Side-chain swaps in a minibinder against an ArsR family regulator

The target is a bacterial ArsR family transcriptional regulator.

Target sequence: MIKAVAISAFGALAHEHRLQVFRMLIRKGPGGISAGDIAHRLGVPPSSLSFHLGQLERAGLIKSWRDQRRIIYAADIDGTRRVLTFLTEDCCDGHPEICGGLIAGNKARKGTPQRN

Starting binder sequence: SKSERELMYEALDLFFEVVGRLMKARKAGDEERARRNAAKIMRMLRALKEGGPEAMLETAEEIMAEQ

All structures and effects described here are inferred from computed models of the complex, and none is measured.

The first mutant carries the binder swap E17G, and its predicted affinity is higher. E17, in helix 1, forms a salt bridge with target R23, which glycine only grazes. Binder D13 gains a backbone hydrogen bond to that arginine and binder F16 reaches target T80, so removing the glutamate may let its neighbours settle more closely. This mutant becomes the baseline, the design on which swaps are made until one improves on it.

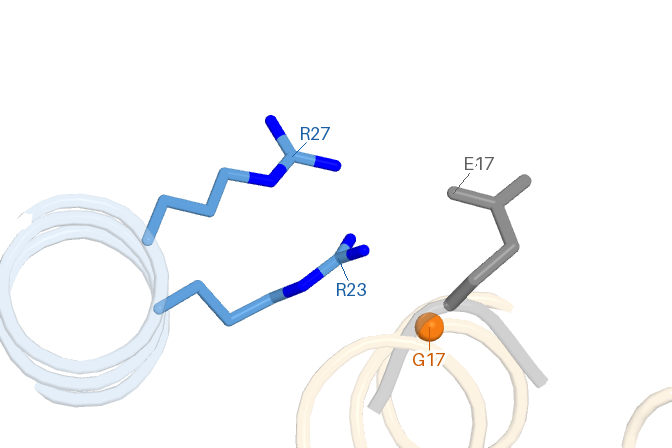
E17G beside target R23 and R27, with the old side chain gray, the new one orange and target residues blue. In every panel, a dashed line is a polar contact in that particular model; the description keeps to bonds found in a majority of the models.

Together, L22V, L45E and L48Y give a much lower predicted affinity. Binder L45, in helix 2, rests against target L84 and T88, while its replacement meets target L87. Putting a charge among these leucines is a plausible cost. However, valine also loses a faint contact with target I103, and binder E4 and P53 let go of target R81, so the blame cannot be assigned.

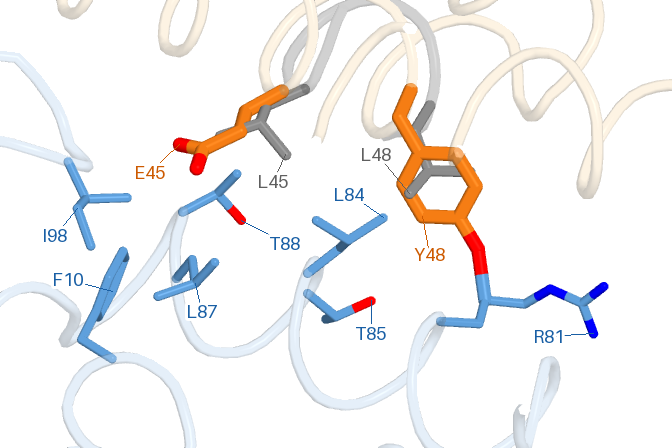
L48Y and L45E near target R81, L84, L87 and T88.

The predicted effect of F15Y, E31A and M56F is negative. Both new rings lie against target L84, previously covered by binder F15 and only brushed by M56, and alanine drops a marginal contact with target K107. Crowding or a poorly accommodated tyrosine hydroxyl could outweigh the added packing.

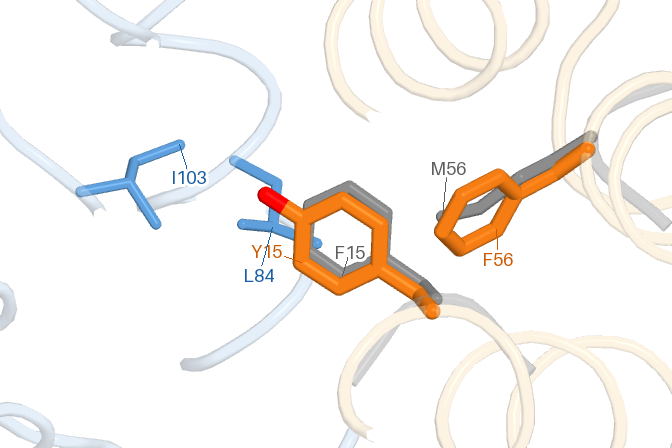
F15Y and M56F with target L84 and I103.

R5A leaves predicted affinity about the same. This helix 1 arginine pairs with target D78 but also sits near the positive target K63, whereas alanine just skims target I77. The lost attraction and the relieved repulsion may cancel.

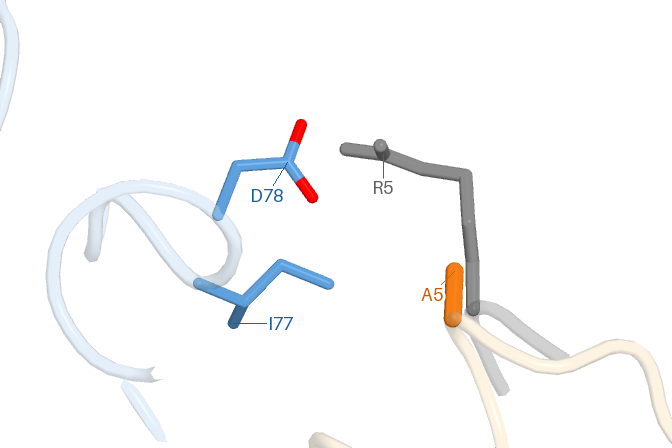
R5A beside target I77 and D78.

With E31Y, the predicted effect is neutral. The helix 2 glutamate makes only glancing contact with target K107, and tyrosine finds no lasting partner, so little is lost or gained.

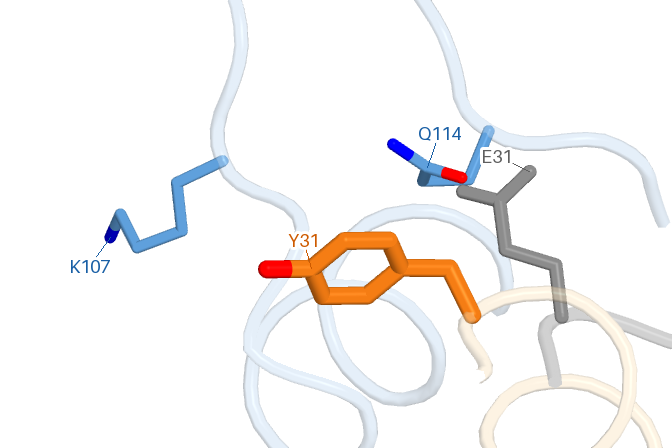
E31Y near target K107 and Q114.

M42V makes little difference to predicted affinity. Methionine reaches from helix 2 to target C99, and the shorter valine makes no consistent contact, suggesting that this packing is dispensable.

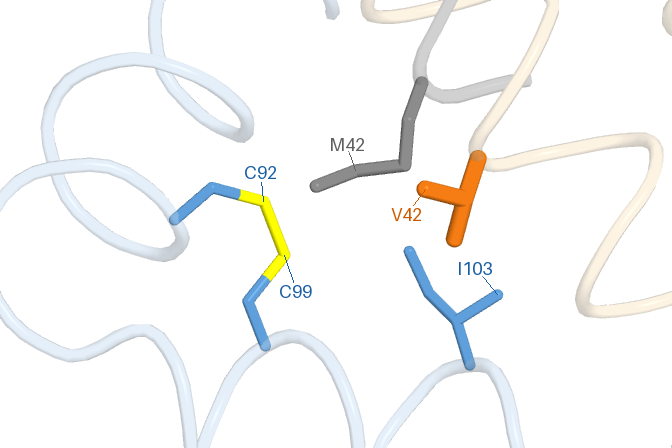
M42V with target C92, C99 and I103.

Predicted affinity is lower for the mutant combining R5E, G17E and R35E. Binder position 5 loses its salt bridge to target D78, position 17 regains its bridge to target R23, and position 35 has no stable contact in either form. Undoing the helpful glycine swap may be explanation enough, although the binder also becomes considerably more negative.

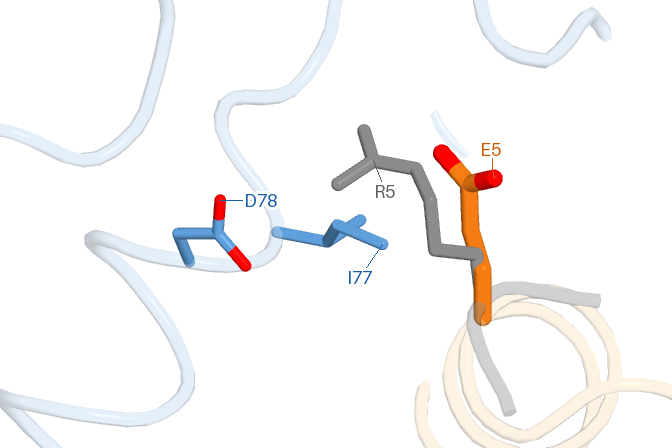
R5E beside target I77 and D78.

On its own, R5E has a neutral predicted effect. Glutamate leaves target D78 and K63 and merely brushes target P30. This agrees with the alanine result and points to G17E, R35E or the combination as the source of the preceding loss.

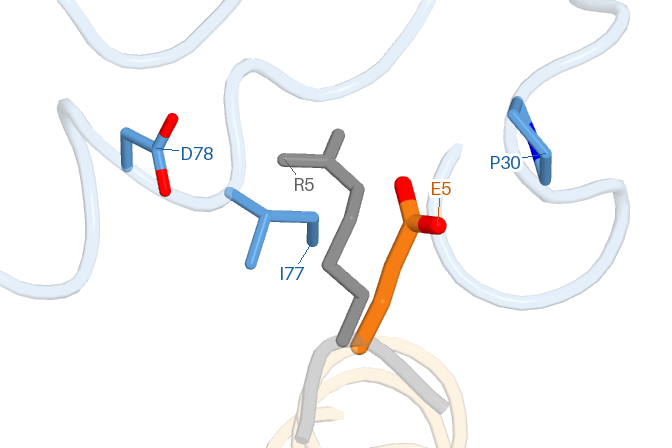
R5E with target P30, I77 and D78.

L22Y, R35W and M42Y have a strongly negative predicted effect. Tryptophan finds target A104 and G105, and binder Y42 keeps the contact with target C99, but Y22 loses leucine's light touch on target I103. The binder shifts, and its M23 comes away from target H15. These bulky rings may fit only by displacing the rest of the interface.

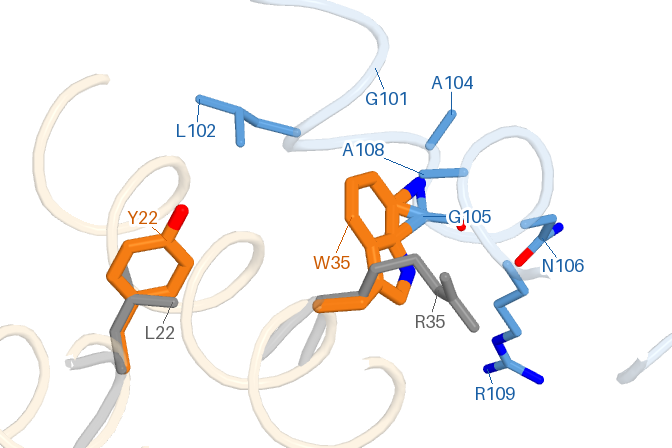
R35W and L22Y near target L102, A104 and G105, with the old binder laid onto the new pose.

Predicted affinity is essentially unchanged by T59K. Neither threonine nor lysine engages the target from this helix 3 position, which probably explains why the extra charge is tolerated.

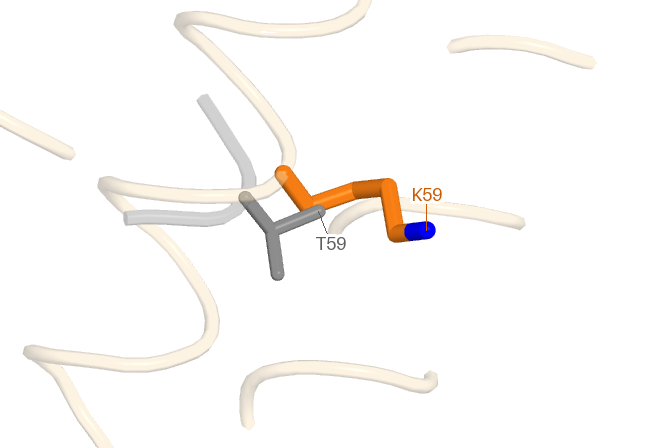
T59K, with no target residue close enough to draw.

For M42L, predicted affinity stays level. Leucine trades methionine's packing against target C99 for a slight contact with target I103. As with valine, the position seems to accept another aliphatic side chain. The baseline still carries only E17G.

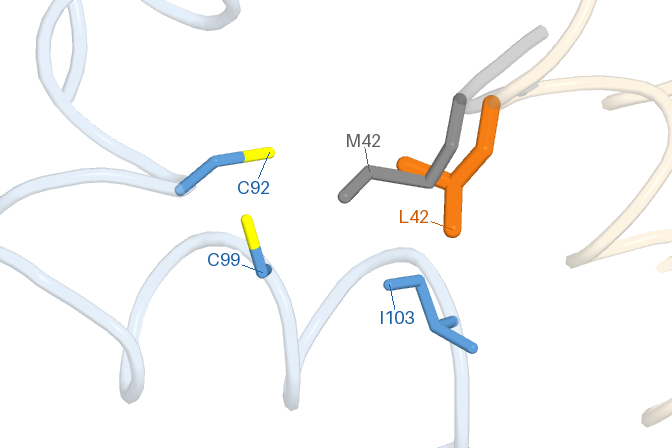
M42L with target C92, C99 and I103.

Combining M23F, K27R and M42L gives higher predicted affinity. In helix 1, binder M23 lies against target A14 and H15, while phenylalanine covers target L13, A14 and L19, a nonpolar patch well suited to a broad ring. Binder R27 loses lysine's faint contact with target E16, and L42 only skims target C92. Since M42L was neutral alone, the phenylalanine is a plausible contributor, though this mutant does not isolate it. All three swaps join the baseline.

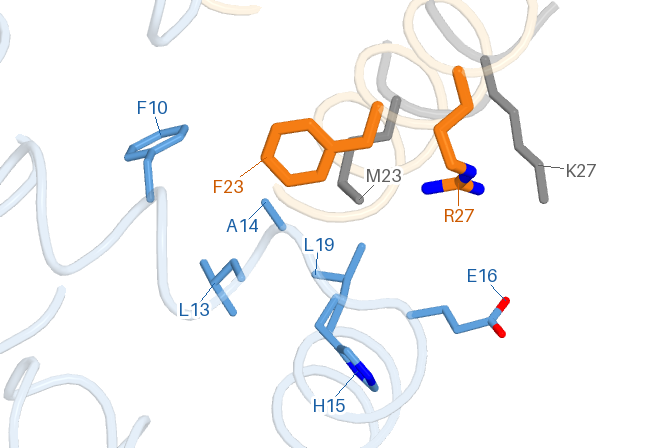
M23F and K27R near target L13, A14, H15, E16 and L19.

The mutant with F16Y, I41A and P53L has far lower predicted affinity. In the baseline, binder F16 nestles among target L13, L19, F22, R23, I26 and T80, binder I41 meets target I103, and binder P53 meets target R81. The mutant cannot be placed reliably on the target, so its contacts are unknown. A hydroxyl in a greasy pocket, a cavity left by alanine or an altered helix 3 could each contribute.

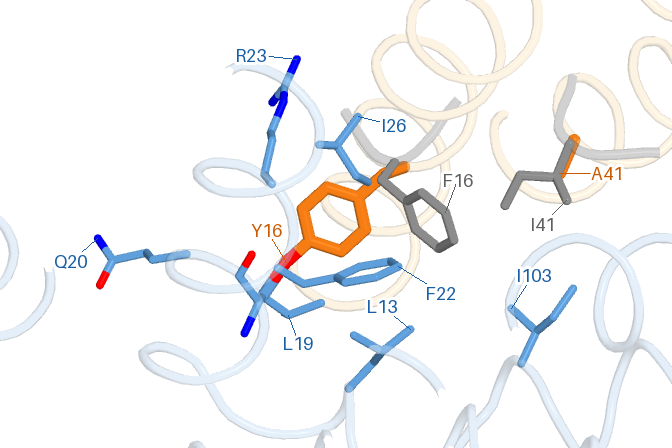
F16Y and I41A with target L13, L19, F22, R23, I26 and I103.

Y9R, F23M and E62R add up to a neutral predicted effect. Binder R9 keeps tyrosine's packing against target I26 and I77 and adds a hydrogen bond to the backbone of target I26, but leaves target G29 and P30. Methionine returns to target A14 and H15, and binder position 62 stays off the interface. Either F23 is not essential or the other swaps offset its loss. The baseline keeps it.

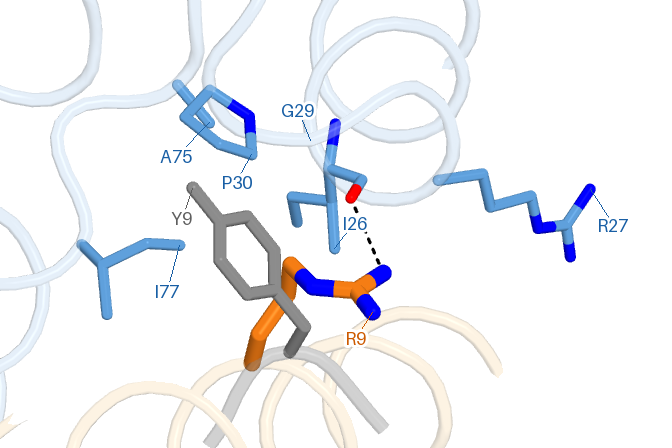
Y9R near target I26, G29, P30 and I77.

E32Q hardly moves predicted affinity. Neither side chain holds a target contact from this spot in helix 2, and a new contact between binder F23 and target F10 brings no evident benefit.

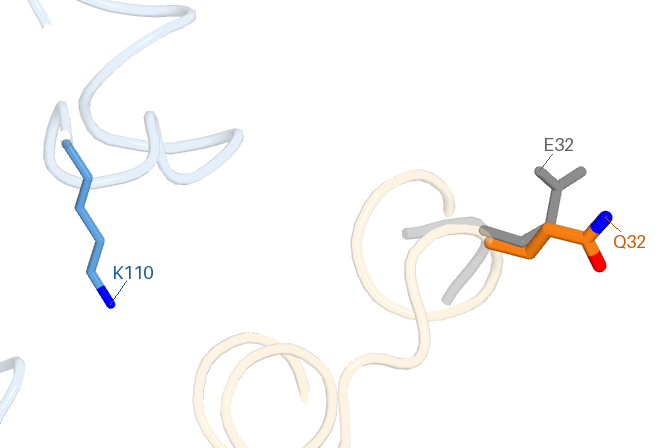
E32Q near target K110.

Predicted affinity is much lower with R5E, D13G and F23M. Binder D13 forms salt bridges with target R23 and R27, and glycine loses them, perhaps loosening helix 1 too. Binder positions 5 and 12 leave target I77, and methionine retains only target A14. R5E and F23M have each appeared in neutral mutants, which makes D13G the leading suspect, though it is not tested alone.

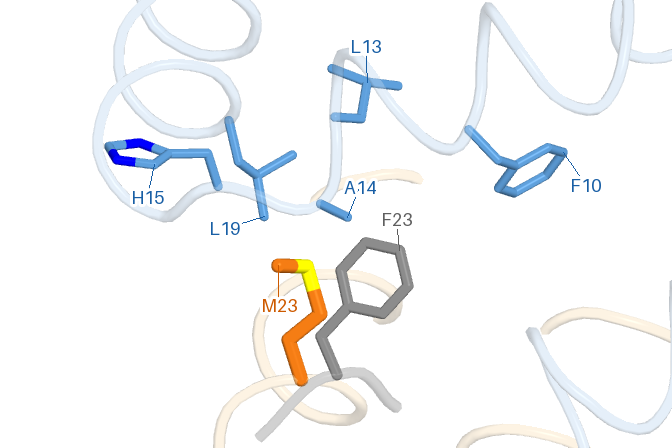
F23M with target F10, L13, A14, H15 and L19.

F16M has no appreciable predicted effect. Methionine keeps the ring's contacts with target L13, F22 and R23 while giving up target L19, I26 and T80. A flexible nonpolar chain apparently fills enough of this pocket to stand in for a ring.

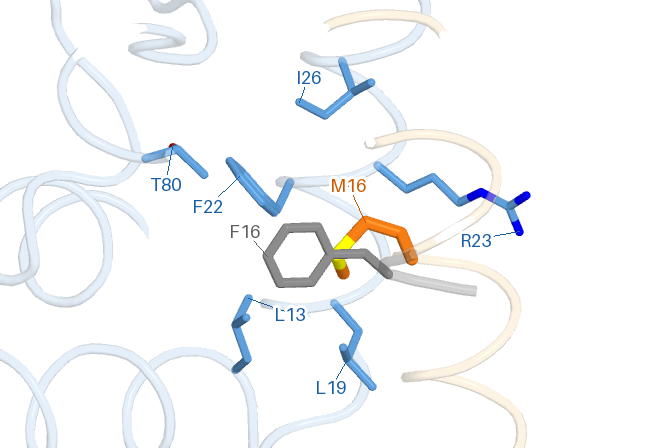
F16M among target L13, L19, F22, R23, I26 and T80.

For L22F, R26I and E31P, the predicted effect is negative. Binder R26 hydrogen bonds to the backbone of target L102 and I103, which an isoleucine side chain cannot do. Binder L22 rests on target I103, and in this baseline binder E31 hydrogen bonds to target N106. None of the replacements holds a contact, and binder I41 also leaves target I103, so the loss probably reflects a looser grip on this whole stretch.

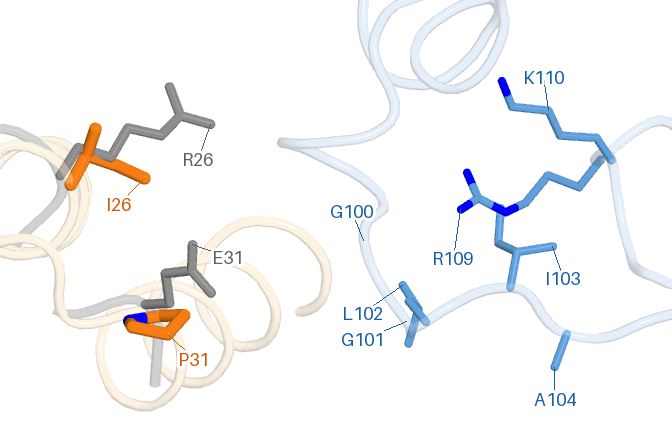
R26I and E31P near target L102, I103 and A104.

The best design overall carries E17G, M23F, K27R and M42L. Its predicted affinity is higher than that of the starting binder, and its interface is modelled with confidence.

Final binder sequence: SKSERELMYEALDLFFGVVGRLFKARRAGDEERARRNAAKILRMLRALKEGGPEAMLETAEEIMAEQ

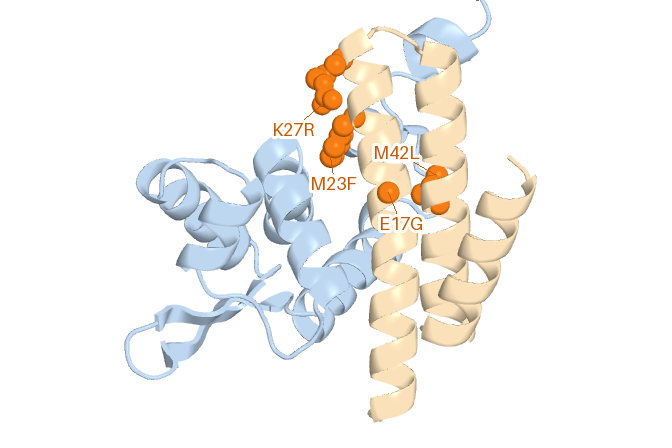
The final complex, with the target pale blue, the binder pale orange and side chains that differ from the start as orange spheres.

The predictions favor a binder whose helix 1 presents a nonpolar face. Binder M8, Y9 and L12 cover the area around target I26 and I77, and phenylalanine or methionine at position 16 fills the pocket by target L13 and F22. Phenylalanine at binder position 23 suits the adjoining patch, although its separate benefit is unproven. Aliphatic side chains complete the surface, with binder L22 and I41 against target I103, and binder L45 and L48 against target L84.

Among polar contacts, the models favor keeping binder D13 opposite target R23 and R27, and binder R26 on the backbone of target L102 and I103. They prefer glycine to a salt-bridging glutamate at binder position 17, and tolerate the single swaps tried at 5, 31, 32, 42 and 59. On the less certain evidence of combined swaps, they disfavor a charge at binder position 45, tyrosine at 15 or 16, aromatic bulk at 22, and stripping away the side chains of D13, R26 or I41.